Designing a nanobody against a PepSY domain-containing protein

Our target is a PepSY domain-containing protein from Pseudomonadota, and this sequence may be just one domain of it: MRYLTLPALLLCSPFALAATECTNADQSTWQDPERFQAQLKEQGYQISKFKITEGNCYEIYGFDKDKRKVEIYHDPVTGKAVKTEIAD

The site is a strand running from the target's Ser48 to Thr53, with neighbouring loops and helical residues such as Gln27, Pro33 and Gln37. Every structure and binding outcome here comes from a prediction model, and nothing is measured at the bench.

We start from this nanobody: QVQLQESGGGLVQAGDSLRLSCAASGRRLRFLAMGWFRQAPGKEREFVAASGYSTEYADSVKGRFTISRNNAKNTVYLQMNSLKPEDTAVYYCVATRVFTGGPWDSEEEYEYWGQGTQVTVSS

In silico complex, binder last:
Amino acid sequence: MRYLTLPALLLCSPFALAATECTNADQSTWQDPERFQAQLKEQGYQISKFKITEGNCYEIYGFDKDKRKVEIYHDPVTGKAVKTEIAD
Amino acid sequence: QVQLQESGGGLVQAGDSLRLSCAASGRRLRFLAMGWFRQAPGKEREFVAASGYSTEYADSVKGRFTISRNNAKNTVYLQMNSLKPEDTAVYYCVATRVFTGGPWDSEEEYEYWGQGTQVTVSS
Repeated sequence: MRYLTLPALLLCSPFALAATECTNADQSTWQDPERFQAQLKEQGYQISKFKITEGNCYEIYGFDKDKRKVEIYHDPVTGKAVKTEIAD
Repeated sequence: QVQLQESGGGLVQAGDSLRLSCAASGRRLRFLAMGWFRQAPGKEREFVAASGYSTEYADSVKGRFTISRNNAKNTVYLQMNSLKPEDTAVYYCVATRVFTGGPWDSEEEYEYWGQGTQVTVSS
């Protein structure tokens, strides 16, 4: 009897969580971090923590305008959200 | 990768001033919170100063030490005035990618550490 095909490798890998990548653009093209945070606050966000990630994202931890706890990764060049996580 | 290199340590007399420098490479200072820790012989490492979105000092150095930056040179400074023998330590430059929210007085927050520069204050 022949056993075990390559499909048995469909096990969930603990390394499936790759780091979010936002940009490869040079840091000289990125929006100013203080201005970026000010713009989010004007939109109704509360920012508890702001971090520049290994994947070149502006990552915020905080609350959106509906008071939901959020973690959002933004492209620092465009300011657009790349990944959003809401704790509801 | 961020690399940090301290300079400016040395032997001074009590009451003297000394300026430490920390050159950073790999990332622009505007994207980092920068700071200084120190370790005296036989003691635990302690927070000295940090410059992120805001500036913080340990109580023991307030009014005597000033942290500052030159973004064009990608260098942070620690101006140390009115030095005391108690300031004798190895001084470490530190950096983190957490720009806002700290806490900047916790050594676990800092991802990048320099090799340290010795400051000795004789009485």

Numbering runs sequentially along each chain, without an antibody scheme. The binder's CDR3 lies along the strand, making backbone hydrogen bonds to the target's Phe50 and Ile52, while CDR1 sits by the target's Gln27 and Trp30. Changes are always in the binder, and each mutant is compared with the best design so far, the parent sequence.

We begin in CDR3, with phenylalanine 99 to lysine and glycine 101 to arginine. This mutant is predicted to be strongly affinity-lowering. Phe99 rests against the target's Pro33, Glu34 and Phe50, and Gly101 grazes its Ser48 and Lys49. The mutant has no reliable placement, perhaps because charge replaces a ring on a largely nonpolar patch.

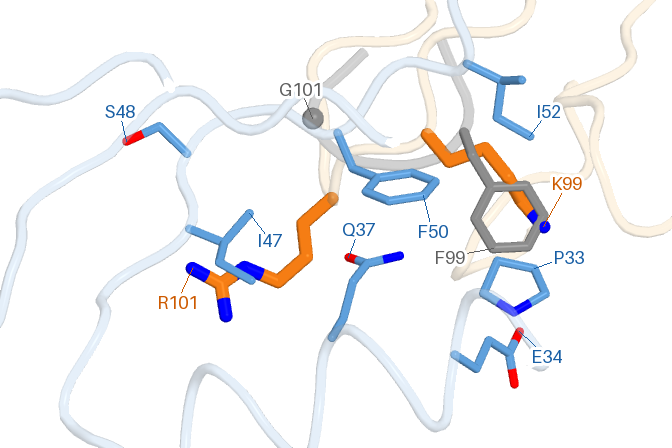
Phenylalanine 99 to lysine and glycine 101 to arginine near the target's Pro33, Ser48 and Phe50, with old side chains gray, new ones orange and target residues blue. Throughout, dashed lines are the polar contacts of just the one model drawn; the text counts only contacts that most of the models share.

Next come arginine 27 to tyrosine, arginine 97 to tryptophan and glycine 102 to asparagine. The way I read the prediction, this is a large loss for binding. In the parent, Arg27 and Gly102 only brush the target, but Arg97 forms a salt bridge with its Glu54. Tryptophan cannot supply that, although any of these changes could explain why the model cannot place the mutant.

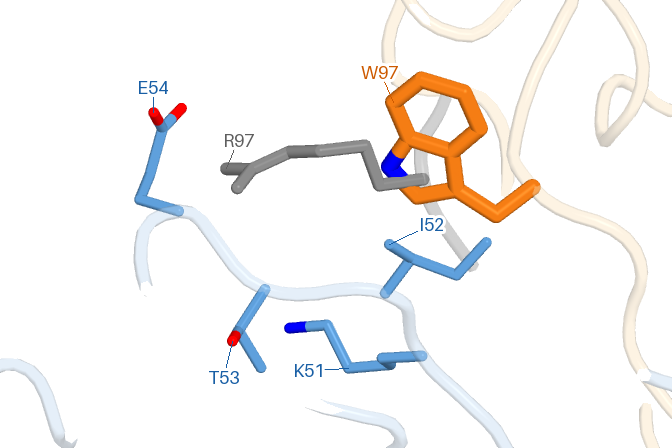
Arginine 97 to tryptophan beside the target's Lys51, Ile52 and Glu54.

Now take valine 98 to tyrosine, alone. Predicted affinity turns out far lower. Val98 nestles against the target's Lys49 and Lys51, whose long hydrocarbon stems suit a small nonpolar neighbour. With tyrosine there is no dependable complex. I infer that the ring is too bulky, or that valine's preference for an extended backbone matters.

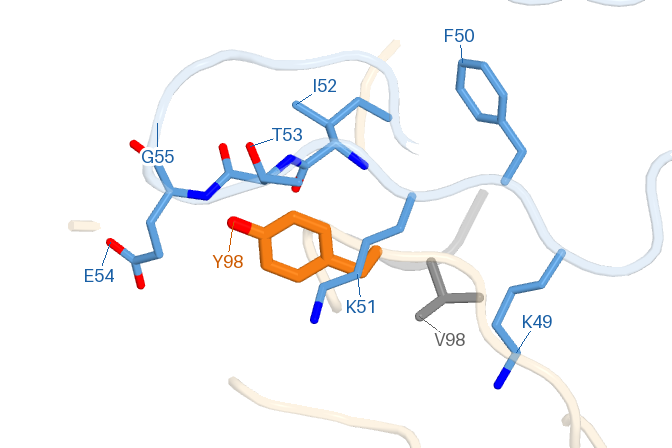
Valine 98 to tyrosine, overlaid on the parent's pose, by the target's Lys49 and Lys51.

In CDR1, we have arginine 28 to asparagine. Once this is introduced, the modelled interaction strengthens. The backbone hydrogen bond to the target's Gln27 stays, while contact with its Ser28 goes. Elsewhere, the binder's Glu109 gains a salt bridge to the target's Lys49, and Arg30 loses one to the target's Asp32. The shorter side chain may let the binder settle differently. This becomes the parent sequence.

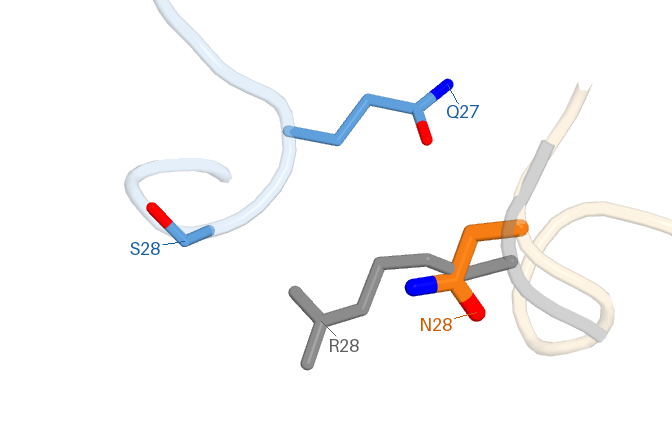
Arginine 28 to asparagine beside the target's Gln27 and Ser28.

Back in CDR3, consider arginine 97 to tyrosine with glutamate 111 to aspartate. The prediction marks this pair as strongly affinity-lowering. Arg97 now lies against the target's Ile52 and Glu54, and close to its similarly charged Lys51, which Glu111 skims. Tyrosine would remove that repulsion, yet no clear binding mode emerges. The contacts don't explain this.

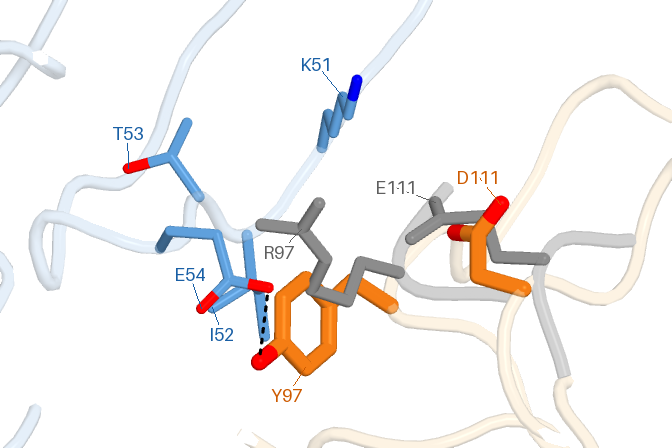
Arginine 97 to tyrosine and glutamate 111 to aspartate, with the target's Lys51 through Glu54.

Then we pair arginine 97 to tyrosine with serine 54 to threonine in CDR2. As I see it, this is a major predicted loss. The binder's Ser54 has no lasting target contact, and again the model cannot position the mutant. Suspicion falls on the shared tyrosine in this background, though it is never tested alone.

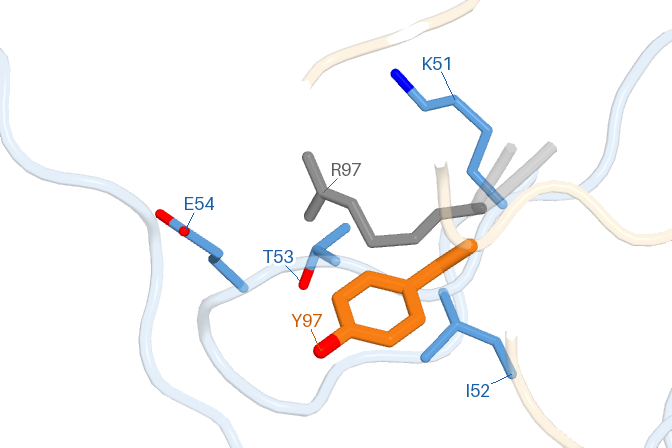
Arginine 97 to tyrosine against the target's Lys51, Ile52 and Glu54.

Now we combine arginine 97 to leucine, valine 98 to phenylalanine and threonine 100 to tyrosine. Computed affinity comes out much lower. All of these sit along the strand, where Thr100 hydrogen-bonds to the target's Gln37 and the backbone of its Phe50. No trustworthy complex forms, plausibly because rings crowd positions that held compact side chains.

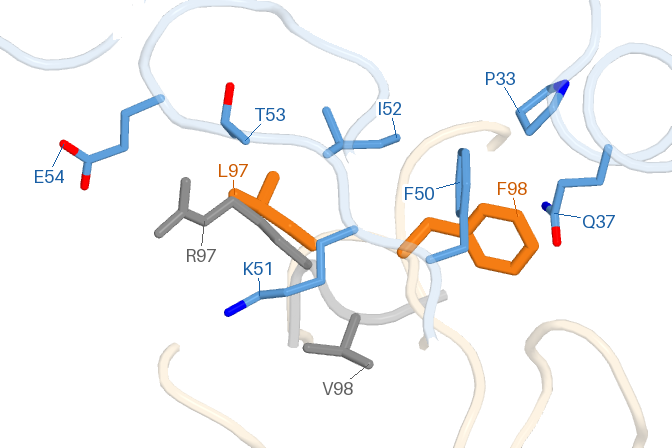
Arginine 97 to leucine and valine 98 to phenylalanine, with the target's Phe50, Lys51 and Ile52.

The next mutant carries tyrosine 53 to aspartate in CDR2, arginine 97 to glutamate and valine 98 to phenylalanine. With these in place, the predicted interaction weakens sharply. The binder's Tyr53 leans on the target's Glu34 and Gln37, and the mutant's placement is uncertain. Acids near the target's Glu34 and Glu54 could be repelled, and position 98 again carries a ring.

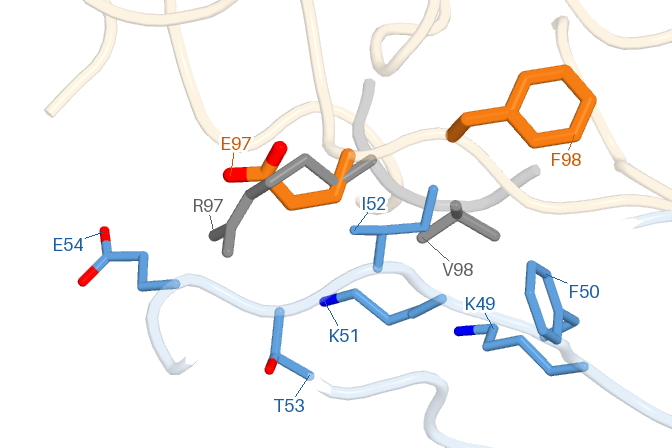
Arginine 97 to glutamate and valine 98 to phenylalanine, with the target's Lys49, Lys51 and Glu54.

Consider arginine 97 to tyrosine together with phenylalanine 99 to tyrosine. This mutant is predicted to be affinity-enhancing. Both positions keep their backbone bonds to the strand. Tyr97 ends the like-charge encounter with the target's Lys51 and covers its Ile52, Thr53 and Glu54. Tyr99 keeps the target's Pro33 and Phe50 and also reaches its Ile52.

Elsewhere, the binder's Arg27 gains a salt bridge to the target's Glu21, and both Arg27 and Gln1 hydrogen-bond to the target's Glu54. The binder's Asn28 loses its backbone bond to the target's Gln27, and Phe31 leaves the target's Pro33 and Tyr58. Given the earlier results with Tyr97, I infer that its value depends on its partners. Both tyrosines enter the parent sequence.

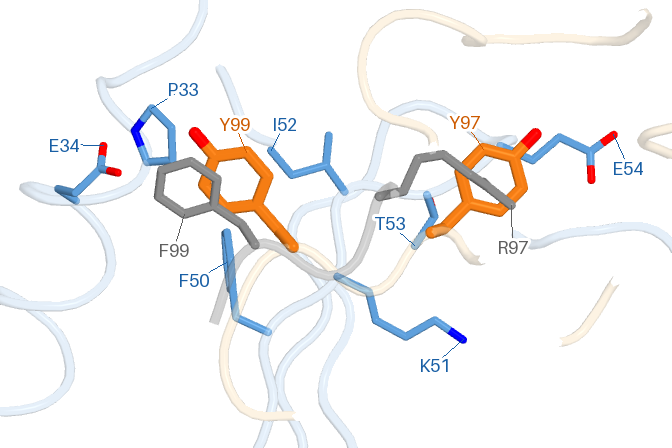
Arginine 97 to tyrosine and phenylalanine 99 to tyrosine, with the target's Pro33, Phe50, Ile52 and Glu54.

Next are arginine 30 to histidine in CDR1 and glycine 101 to asparagine. I read this as a large loss in predicted binding. Arg30 hydrogen-bonds to the target's Gln27, while Gly101 hardly meets the target. The model finds no convincing arrangement. Histidine may lack the reach, or the loop may need glycine's flexibility.

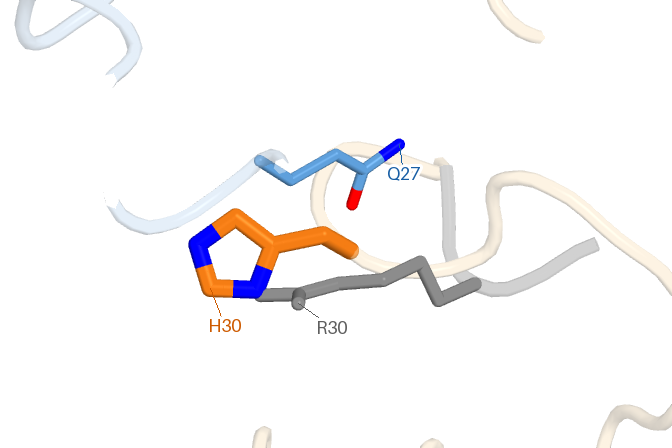
Arginine 30 to histidine beside the target's Gln27.

Now take tyrosine 97 to leucine with glutamate 109 to tryptophan. Modelled affinity turns out far lower. Leu97 keeps the backbone bond to the target's Ile52 but loses the ring's packing, and Trp109 merely brushes the target's Lys49 where there was a salt bridge. The binder's Gln1 and Arg27 lose their polar links too. Phe31 regains its contacts and Tyr53 bonds to the target's Lys41, apparently without compensating.

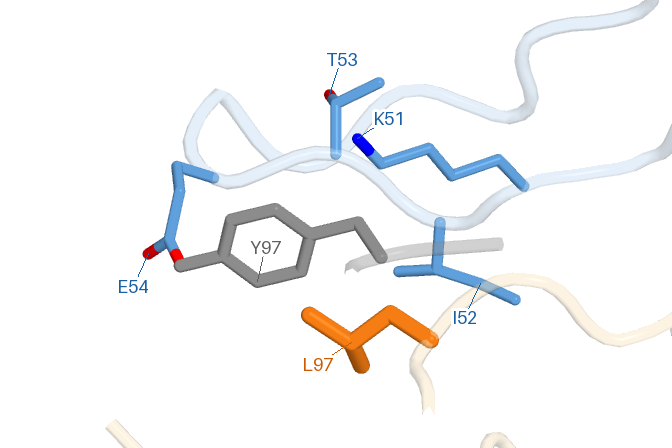
Tyrosine 97 to leucine beside the target's Ile52, Thr53 and Glu54.

Then come arginine 27 to histidine, valine 98 to glutamine and glycine 101 to asparagine. Once they are introduced, the computed interaction weakens greatly, with no reliable placement. Histidine is shorter and mostly neutral, a poor substitute in Arg27's salt bridge to the target's Glu21. Glutamine also puts a longer, polar group against the target's Lys49 and Lys51. Either could contribute, as could losing the glycine.

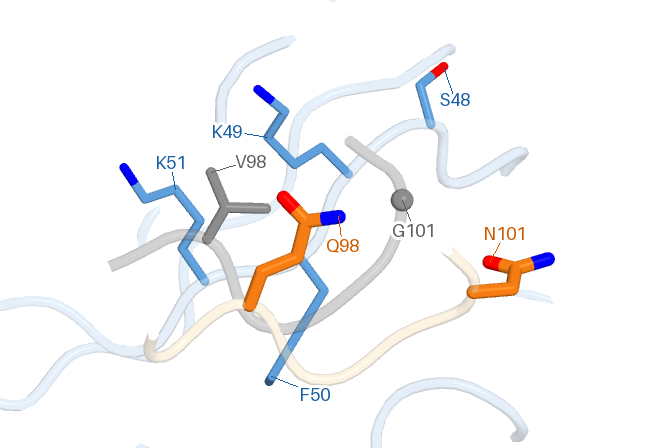
Valine 98 to glutamine and glycine 101 to asparagine, along the target's Ser48 through Lys51.

Another mutant has asparagine 28 to glycine, phenylalanine 31 to tyrosine and glycine 101 to asparagine. The model marks it as strongly affinity-lowering. In this parent, Asn28 hydrogen-bonds to the target's Gln27, Asn56 and Thr53 backbone, and Phe31 sits against its Gln27, Trp30 and Ile52. No clear complex emerges. Glycine removes the bonding side chain, and a hydroxyl may fit poorly at 31.

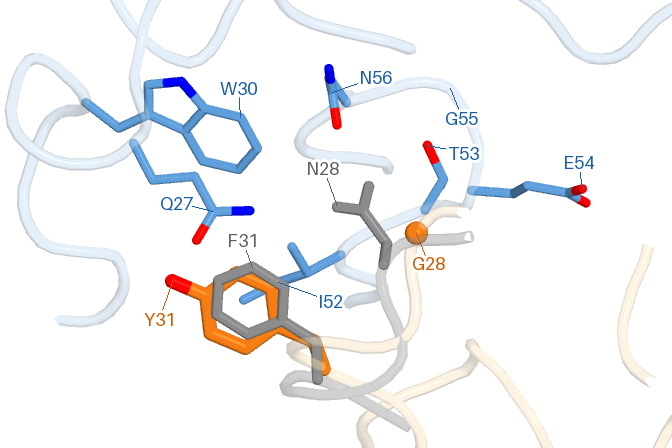
Asparagine 28 to glycine and phenylalanine 31 to tyrosine, overlaid on the parent's pose, with the target's Gln27, Trp30, Ile52 and Asn56.

Now consider asparagine 28 to arginine and tyrosine 97 to arginine, restoring the starting residues. To my eye, this is a predicted loss. Arg28 trades asparagine's hydrogen-bond network for a backbone bond to the target's Gln27. Arg97 bridges to the target's Glu54 but again sits near its Lys51. The binder's Arg30 and Phe31 recover earlier contacts, while Gln1 and Arg27 lose their polar links. So Tyr99 alone seems insufficient to explain the parent's advantage.

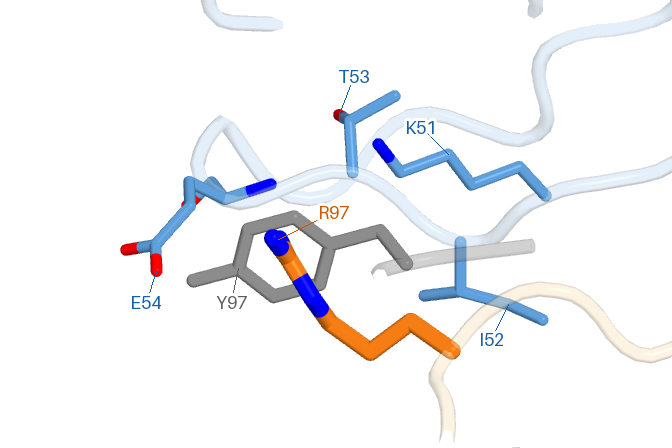
Tyrosine 97 to arginine beside the target's Lys51 and Glu54.

Next we have tyrosine 53 to asparagine and glutamate 109 to glutamine. Expected affinity comes out much lower, and the model cannot settle on a complex. The binder's Tyr53 now only skims the target's Glu34, whereas Glu109 forms the salt bridge with its Lys49. Glutamine keeps the shape without the charge, so I suspect that bridge, though Tyr53 could also support the loops.

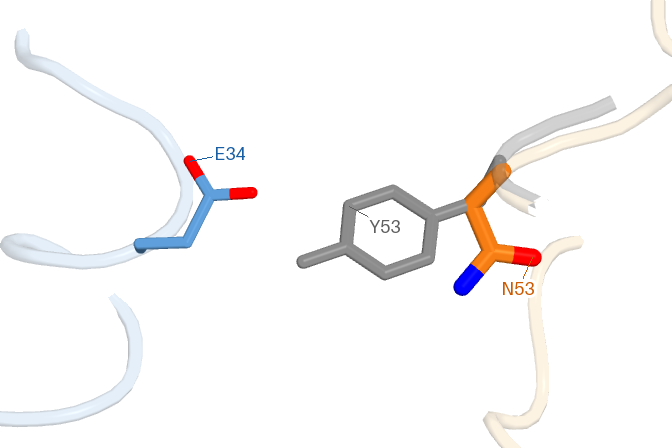
Tyrosine 53 to asparagine, overlaid on the parent's pose, near the target's Glu34.

Then take arginine 30 to glutamine, tyrosine 99 to asparagine and glycine 102 to tyrosine. With these introduced, the modelled interaction weakens drastically, leaving no dependable placement. Asparagine probably cannot cover the target's Pro33, Phe50 and Ile52 as a ring does. The changes beside its Gln27 and Lys49 may add to the cost.

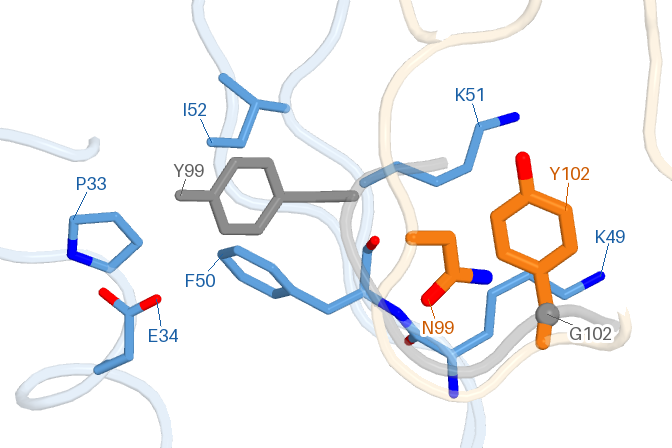
Tyrosine 99 to asparagine and glycine 102 to tyrosine, overlaid on the parent's pose, with the target's Pro33, Lys49, Phe50 and Ile52.

Consider tyrosine 97 to valine with glycine 102 to tyrosine. This mutant is predicted to be strongly affinity-lowering, and its position on the target is unresolved. Valine likely covers less of the target's Ile52, Thr53 and Glu54, while a ring replacing Gly102, near the target's Lys49, may distort the loop.

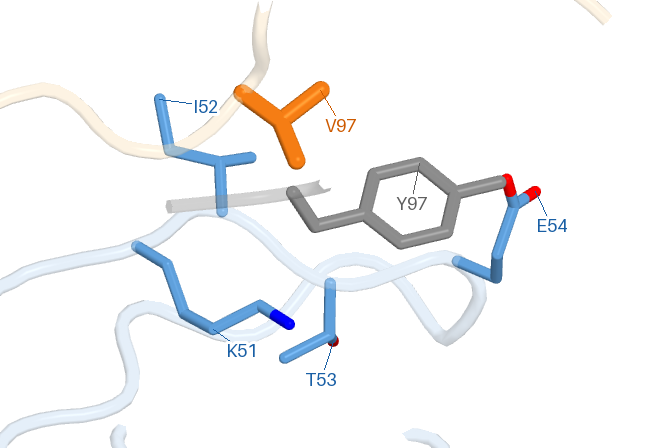
Tyrosine 97 to valine beside the target's Ile52, Thr53 and Glu54.

Now we combine arginine 30 to tyrosine with two CDR3 changes, glutamate 108 to aspartate and glutamate 111 to aspartate. The way I see it, this is a gain for predicted binding. Tyr30 gives up arginine's hydrogen bond to the target's Gln27, and Asp111 gives up a salt bridge to its Lys51, leaving only glancing contacts. Position 108 makes no stable contact either way. The binder's Thr100 regains its hydrogen bond to the target's Gln37, but the contacts don't fully explain the gain or single out a change. All three are kept.

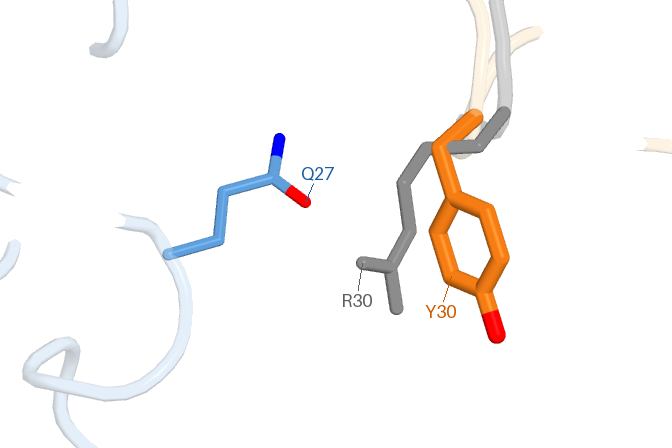
Arginine 30 to tyrosine beside the target's Gln27.

That is the best design overall, with a confidently modelled interface and far better predicted binding than the start. It carries Asn28, Tyr30, Tyr97, Tyr99, Asp108 and Asp111: QVQLQESGGGLVQAGDSLRLSCAASGRNLYFLAMGWFRQAPGKEREFVAASGYSTEYADSVKGRFTISRNNAKNTVYLQMNSLKPEDTAVYYCVATYVYTGGPWDSEDEYDYWGQGTQVTVSS

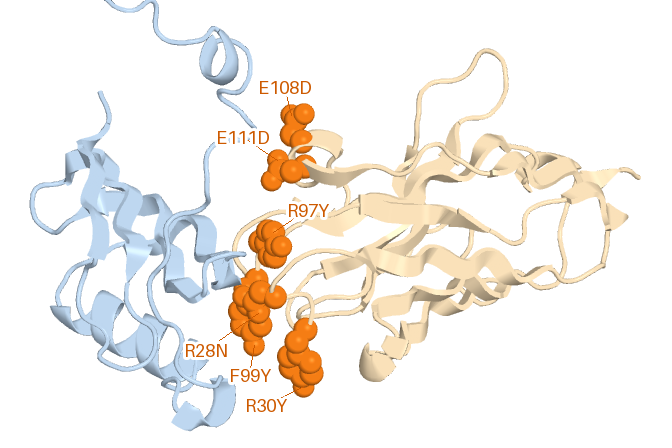
The whole final complex, with the target pale blue, the binder pale orange and side chains that differ from the start as orange spheres.

So what does this target want? The predictions favor binder residues 97 to 100 lying along its strand, with backbone bonds to its Phe50 and Ile52. They favor tyrosines together at 97 and 99, the first over the target's Ile52 through Glu54, the second against its Pro33 and Phe50 and hydrogen-bonded to its Glu34. Between them they favor compact valine at 98, followed by threonine at 100 to reach the target's Gln37.

Around that core, the favored binder has Arg27 for the target's Glu21, Asn28 for its Gln27, Thr53 and Asn56, Phe31 for its Ile52, and Glu109 for its Lys49. The clearest thing to avoid is tyrosine at 98. The predictions also discourage other replacements there, nonaromatic residues at 99, aliphatic ones at 97, removing the charge at 109 and replacing the glycines at 101 and 102, though each of those changes comes with others, so its own cost remains uncertain.